Substitutions in a minibinder against a gamma-glutamylcyclotransferase family protein

The target was a gamma-glutamylcyclotransferase family protein from Bradyrhizobium.

Target sequence: MRSMMHRVFVYGTLKSGLFNHRLLGGCEFFGGAVTVPTYKMIETGFPVILPDPEGKPLAGEIYTVDDETLARLDQLEREGSSYDRELIDVTLALAAGERLPTKAFIYVGREDRFGKAFARGPLYETVNERGELDWKVGA

Starting binder sequence: SRAEELRRRIRRDIREIQRLIRKKGAPDHQNNYLREVEDSLKRADVDELEDILDILDIMLHKLR

A model of the two together, with the target as the first chain:
């Protein structure tokens, strides 16, 4: 049986140049992207998102990963406990301003784990020029 | 008291996270969060202290 390849959208410490990016070592960078769903975000020692219909889309990066790497990402995010891995619609940014719809996995915080932190705030609200949440270290 | 027990656990977790950050060269934003936690410890109620511990446990997991 061949291993399946998966697209994963990352918006936090897994992004290029950030601490946990090493877990994506050897994985193909598929492209920069923005989420179709909208979210609110907090920054603790790491970013967390929850779905929010009045929130904003996220800017991020998509990587292609195999089953072994997906399992390691699930362990990092404690899938099913701290975060849930969900398949979502994203818009891939291509050359010359072209945009392509595709699907990718994302790690979304669990309300029962982070709801109190979100209620306490403050929300992370730094956006890029297109109004997309764009988590930046040191911002 | 329960609050003092939680404060002691939080301080211990902060020291462990700081040690891991120095060892691994992790980003500064984690240090900023830890400073905010330390500044709030005396004022935080039991519910807030429990929430802080949950976050610190997740930070430890992500650093190890």
């Amino acid at each position: 049986m061949r291993s399946m390849m998966h697209r994963v959208f990352v918006y936090g410490t897994l992004k290029s140049g950030l601490f946990n990016h090493r877990l994506l070592g050897g994985c193909e960078f598929f492209g920069g992207a923005v989420t179709v769903p909208t979210y609110k975000m907090i920054e603790t020692g790491f970013p967390v998102i929850l779905p929010d219909p009045e929130g904003k889309p996220l800017a991020g990066e998509i990587y292609t990963v195999d089953d072994e790497t997906l399992a390691r990402l699930d362990q990092l995010e404690r899938e099913g406990s701290s975060y849930d891995r969900e398949l979502i619609d994203v818009t891939l940014a291509l050359a010359a301003g072209e945009r392509l719809p595709t699907k990718a996995f994302i790690y979304v915080g669990r309300e029962d784990r982070f709801g109190k932190a979100f209620a306490r705030g403050p929300l992370y609200e730094t956006v890029n020029e297109r109004g997309e949440l764009d988590w930046k270290v040191g911002a | 008291s329960r609050a003092e027990e939680l404060r002691r656990r939080i301080r211990r977790d902060i020291r462990e996270i700081q040690r891991l950050i120095r060892k691994k060269g992790a980003p500064d934003h984690q240090n900023n969060y830890l400073r905010e936690v330390e500044d709030s410890l005396k004022r935080a109620d039991v519910d807030e202290l429990e929430d802080i511990l949950d976050i610190l446990d997740i930070m430890l997991h992500k650093l190890r």

All structures and binding outcomes described here were estimated by computation, and none was measured.

The first trial made D51E in the binder's third helix. Taken alone, the variant was predicted to bind about as tightly as the starting design, which remained the running best. Like Asp51, the longer Glu51 formed a salt bridge with the target's Arg120, though it traded packing against Lys116 for packing and a backbone hydrogen bond at Ala117. Either acid appeared to suit this basic patch.

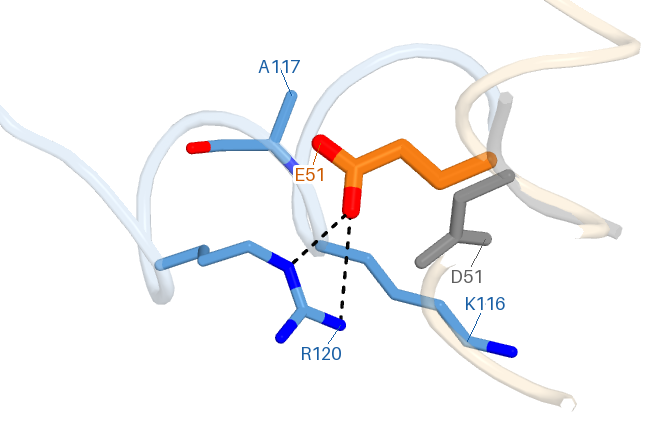
D51E is shown near target Lys116, Ala117 and Arg120, with the old side chain gray, the new one orange and target residues blue. Only one of the repeated predictions is pictured each time, with dashes for its possible hydrogen bonds; the description keeps to bonds found in a majority of the models.

A26G/P27S/Y33F/D54E came next, and was expected to leave the binder about equally potent, so it was set aside. Phe33 lay against the target's Thr44 and Gly45 as Tyr33 had, suggesting that the hydroxyl was dispensable. Binder positions 26 and 27 lost their packing on target Phe19, while the binder's His29 gained a hydrogen bond to target Glu43. Gains and losses may have cancelled.

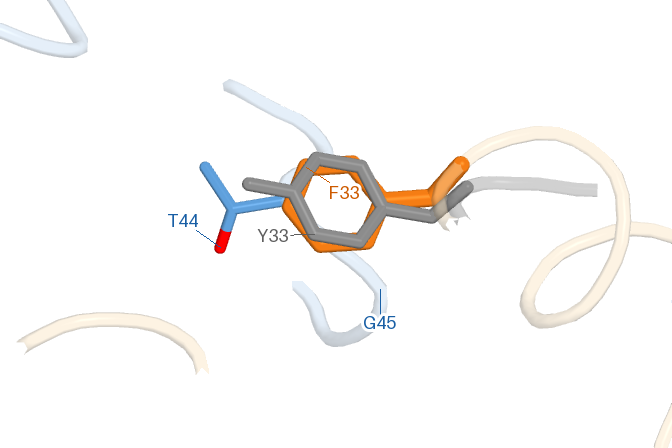
Y33F is shown with target Thr44 and Gly45.

Once Y33Q/H61W/K62L was made, the modelled interaction was undermined, and no reliable pose emerged. The binder's His61 had hydrogen-bonded to the target's Arg78 and the backbone of Gln75 and Leu76, while Lys62 had paired with target Glu77. Leucine cannot form that salt bridge and tryptophan may have been too bulky, but the effects could not be separated.

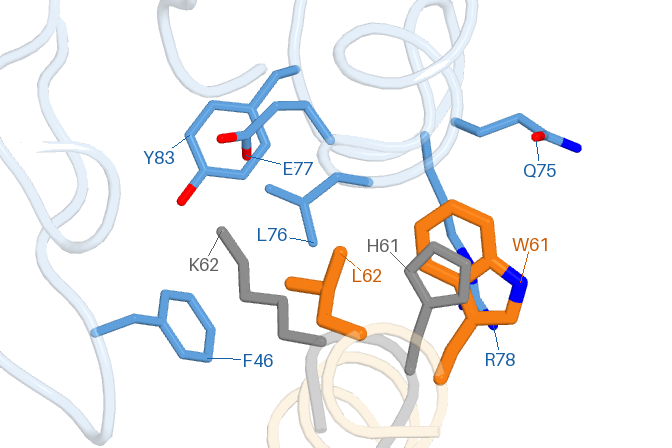
K62L and H61W are overlaid on the earlier pose, near target Phe46, Gln75, Leu76, Glu77 and Arg78.

With Y33H/E48Y/D51E/M59L, the binder was predicted to bind better, and this variant became the running best. His33 added a hydrogen bond to the backbone of target Thr44, and Leu59 touched target Gly45 as well as Phe46. Tyr48 gave up a salt bridge to target Arg120 but still packed against it, while Glu51 supplied the countercharge. Since D51E alone had been neutral, the gain probably involved the other substitutions.

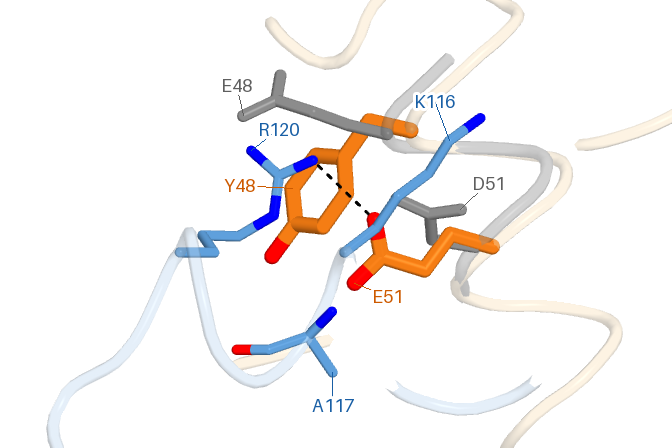
D51E and E48Y are shown with target Lys116, Ala117 and Arg120.

The Q30M/E51K/D57L/I58K variant was computed to bind far less tightly than the running best, with no dependable placement on the target. Lys51 put a positive charge where an acid had paired with target Arg120. Lys58 put another where isoleucine had nestled among target Phe46, Arg113 and Phe114, and Met30 lacked the amide with which Gln30 could bond to the target's Gly45 backbone. Any of these might have been costly.

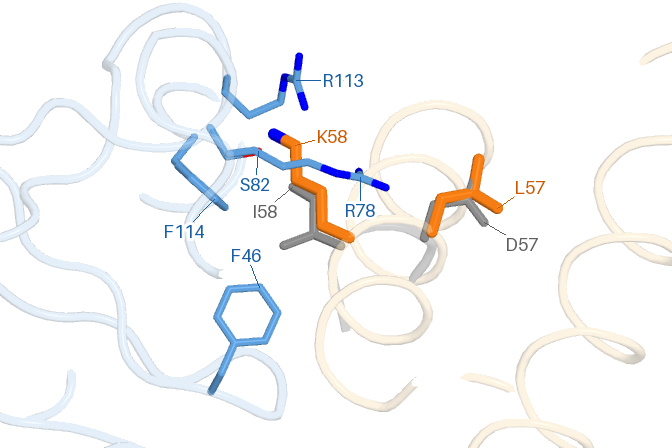
I58K and D57L are overlaid on the earlier pose, near target Phe46, Arg78, Arg113 and Phe114.

K24R/D28S/H29P rendered the binder more potent in the prediction and was carried forward. Arg24, in the first helix, packed on target Phe19 and hydrogen-bonded to its backbone, which Lys24 had not done in the running best. Ser28 made no lasting contact, and Pro29 kept His29's contact with target Val137 but not Trp135. The arginine's reach may have helped, as may a proline near the start of the second helix, where that residue often fits well.

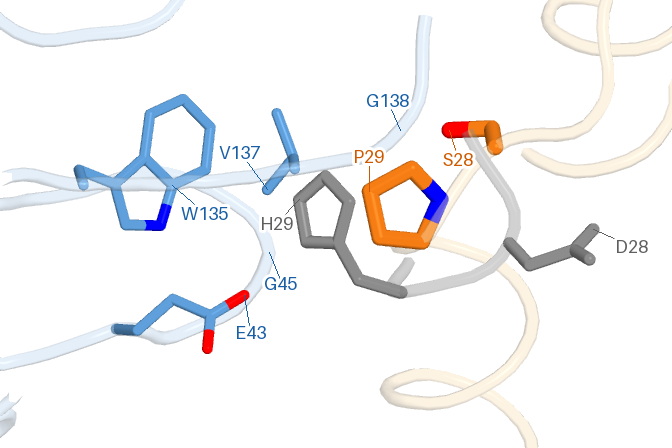
H29P and D28S are shown near target Glu43, Gly45, Trp135 and Val137.

Once E51Q/K62F was introduced, the predicted interaction weakened. Gln51 still touched target Lys116, and Phe62 retained Lys62's packing against target Phe46, Leu76 and Tyr83. However, the salt bridges to target Arg120 and Glu77 both disappeared, suggesting that packing could not replace charge pairing at one or both sites.

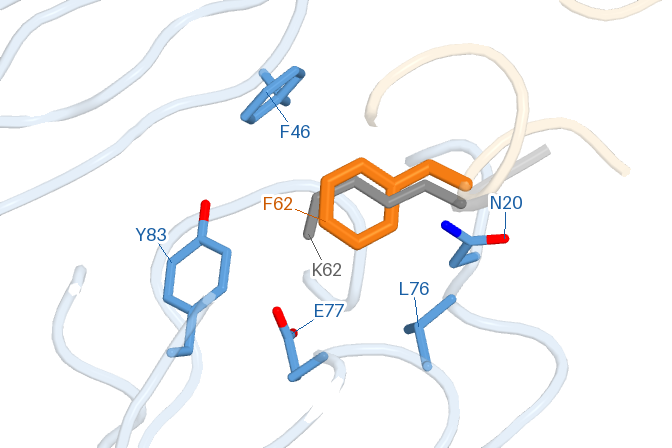
K62F is shown with target Asn20, Phe46, Leu76, Glu77 and Tyr83.

With R24V/L63F, the binder was expected to bind worse. Both new side chains rested against target Phe19, as their predecessors had, but valine could not reproduce Arg24's hydrogen bond to its backbone. That loss was a plausible cause, although the larger Phe63 may also have fitted poorly.

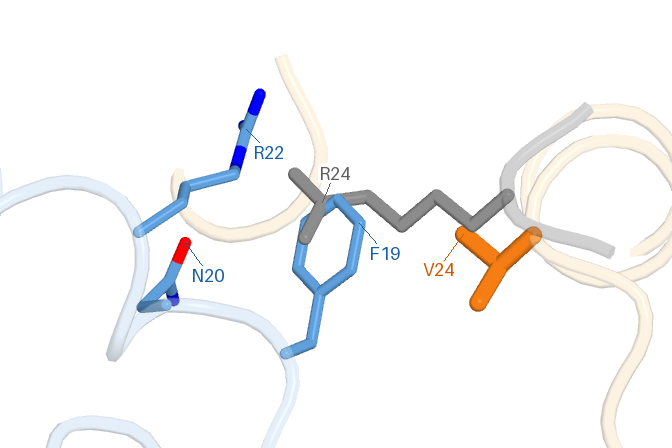
R24V is shown with target Phe19, Asn20 and Arg22.

The Y48W/E51Y/I55Y/K62H variant was predicted to bind much less tightly and found no convincing pose. It removed the charged partners of target Arg120 and Glu77. It also placed a large ring where the binder's Ile55 had fitted against target Thr44, Phe46 and Phe114, so crowding may have compounded the loss of charge.

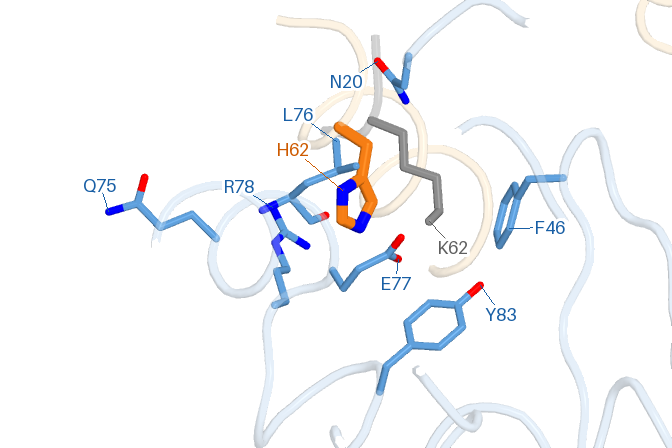
K62H is overlaid on the earlier pose, near target Asn20, Phe46, Leu76, Glu77 and Tyr83.

D54E/L59P/K62R left the binder far less potent by computation, again without a credible pose. The two charge-preserving substitutions were chemically mild, whereas Pro59 replaced a leucine that had packed on target Phe46. Proline inside a helix breaks backbone hydrogen bonding, so distortion of the third helix was the likeliest explanation, though it was not isolated.

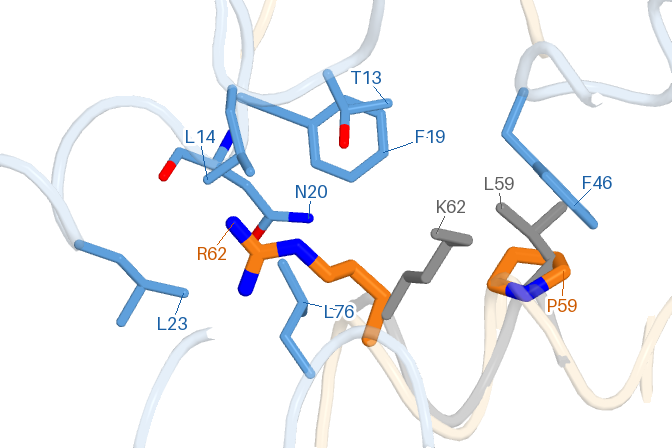
K62R and L59P are overlaid on the earlier pose, near target Phe19, Asn20, Phe46 and Leu76.

Once I14V was made, the modelled interaction was greatly strengthened, and the variant became the running best. Neither side chain at this first-helix position had steady contact with the target, and the binder's His33 actually lost its hydrogen bond to target Thr44 and its packing on Gly45. The contacts did not explain the gain; a change in packing within the binder was one possibility.

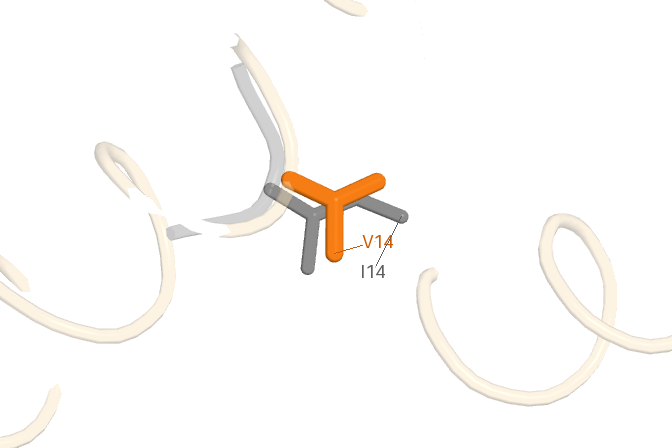
I14V is shown, with no target residue close enough to be drawn.

With D54L/I58Y, the binder was predicted to bind far worse. Tyr58 reached beyond Ile58's site to the target's Glu77, Arg78, Ser82 and Tyr83 and made new hydrogen bonds. Yet Leu54 forfeited Asp54's salt bridge with target Arg113, and the binder's Lys62 no longer packed on Tyr83. The lost charge or an oversized ring may have outweighed the added contacts.

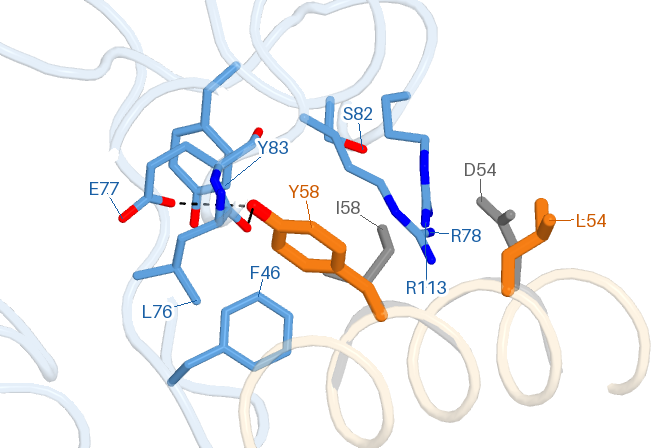
I58Y and D54L are shown with target Phe46, Glu77, Arg78, Tyr83 and Arg113.

The P29R/Q30N/L59I/R64Q variant was expected to bind far less tightly, and its placement was uncertain. Pro29 had lain against target Glu43, Trp135 and Val137, where arginine may have been too large. Asn30 may have been too short to reach the target's Gly45 backbone, and Ile59 changed the shape presented to Phe46. Arg64 had only grazed the target.

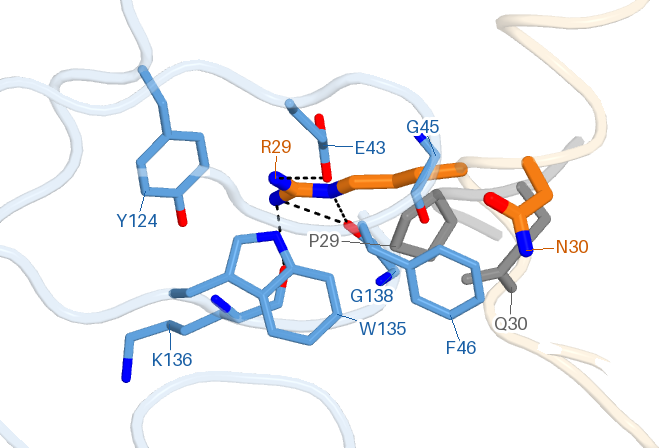
P29R and Q30N are shown near target Glu43, Gly45, Phe46 and Trp135.

P29M alone made the binder less potent in the model. Met29 kept contact with target Trp135 and Val137 but lost Glu43, and the return of the binder's His33 hydrogen bond to target Thr44 did not compensate. Proline's compact, rigid ring seemed better suited to this end of the helix than a flexible chain.

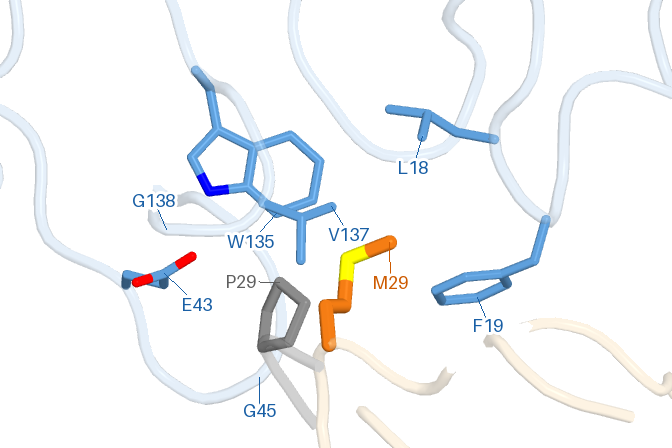
P29M is shown with target Phe19, Glu43, Trp135 and Val137.

Once Q18R/P27G was made, the predicted interaction grew stronger, and both substitutions were kept. Neither position steadily touched the target before or after. Elsewhere, the binder's Arg24 gained a hydrogen bond to target Asn20, Gln30 met target Phe19, and Ile55 packed on target Phe114. A more flexible loop may have let these residues settle, though Arg18 could also have contributed.

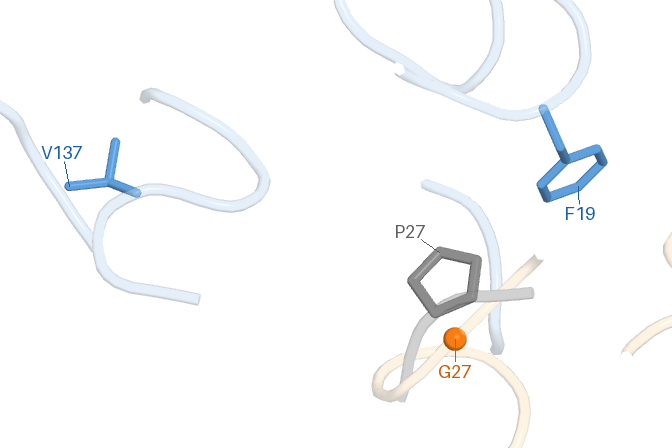
P27G is shown near target Phe19 and Val137.

With Q30S/D57E/H61D/K62T, the binder was computed to bind much worse, and its pose shifted. Ser30 lost the hydrogen bond to target Gly45, and Thr62 lost the salt bridge to target Glu77. Asp61 paired with target Arg78 but gave up His61's bonds to the Gln75 and Leu76 backbone. The shorter side chains apparently could not hold the original arrangement.

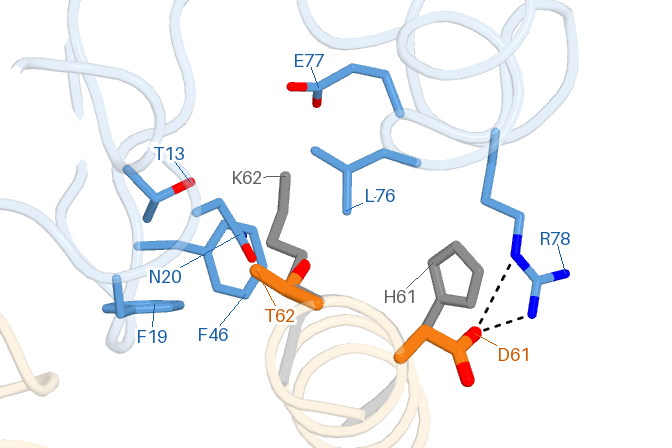
K62T and H61D are shown with target Phe19, Phe46, Leu76, Glu77 and Arg78.

The R24Y/Y48L/E51Q variant was predicted to bind less tightly than the running best. Tyr24 made no steady contact where Arg24 had bonded to target Phe19 and Asn20. Leu48 still packed on target Arg120, but Gln51 offered it only a hydrogen bond in place of a salt bridge. Either polar loss could have accounted for the decline.

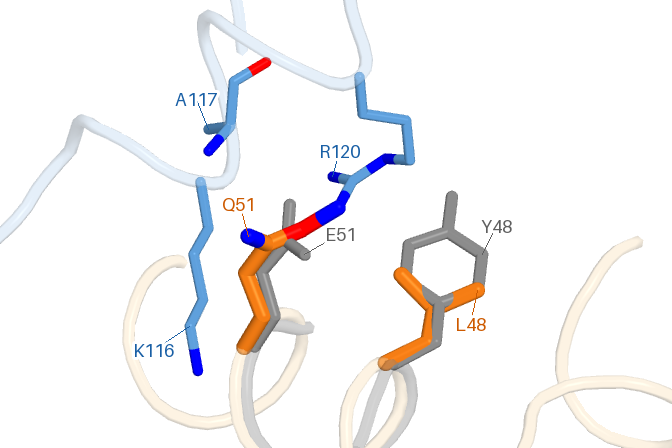
E51Q and Y48L are shown with target Lys116, Ala117 and Arg120.

A26V/L63F lowered the binder's expected potency. Val26 lost the contact that Ala26 had made with target Phe19, as did the binder's Gln30, while Phe63 touched that ring as Leu63 had. Added bulk at either position may have disturbed the cluster around it.

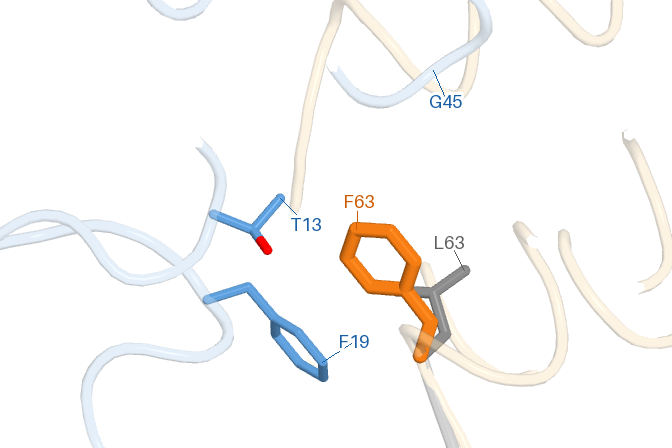
L63F is shown with target Thr13, Phe19 and Gly45.

The best design overall was the one reached with Q18R/P27G. It carried I14V/Q18R/K24R/P27G/D28S/H29P/Y33H/E48Y/D51E/M59L and was predicted to bind far better than the starting design, with a confidently modelled interface.

Final binder sequence: SRAEELRRRIRRDVREIRRLIRKRGAGSPQNNHLREVEDSLKRADVDYLEEILDILDILLHKLR

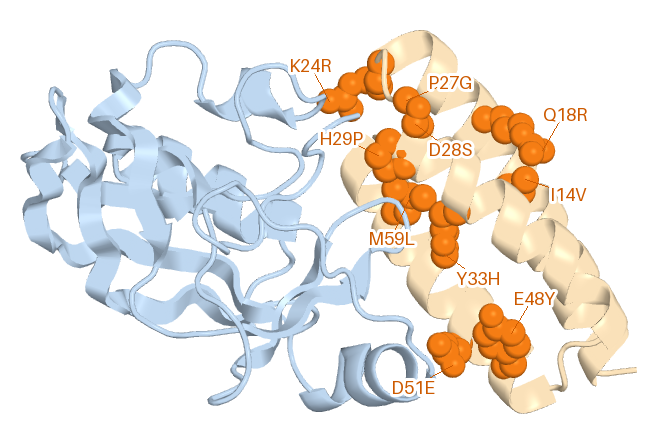
The final complex is shown with the target pale blue, the binder pale orange and the side chains that differ from the start as orange spheres.

The predictions favored a binder that covered the target's Phe46 and Phe114 with moderately sized aliphatic side chains, supplied by Ile55, Ile58 and Leu59. Around that center they favored an acid at binder position 51 for target Arg120, lysine at 62 for Glu77, histidine at 61 for the Gln75 and Leu76 backbone, and glutamine at 30 for the Gly45 backbone. Target Phe19 was best enclosed by the binder's Arg24, Ala26, Gln30 and Leu63, with Pro29 against target Trp135. Binder positions 33 and 48, facing target Thr44 and Arg120, accepted more than one kind of side chain.

The predictions disfavored variants that removed the charge at binder positions 51 or 62, put large rings at 55, 58 or 63, shortened the polar residues at 30 or 61, or placed proline within the third helix. Most of these changes came in combination, so their individual costs remained uncertain. Positions away from the interface also deserved attention, since valine at binder position 14 gave a large predicted gain without steadily touching the target.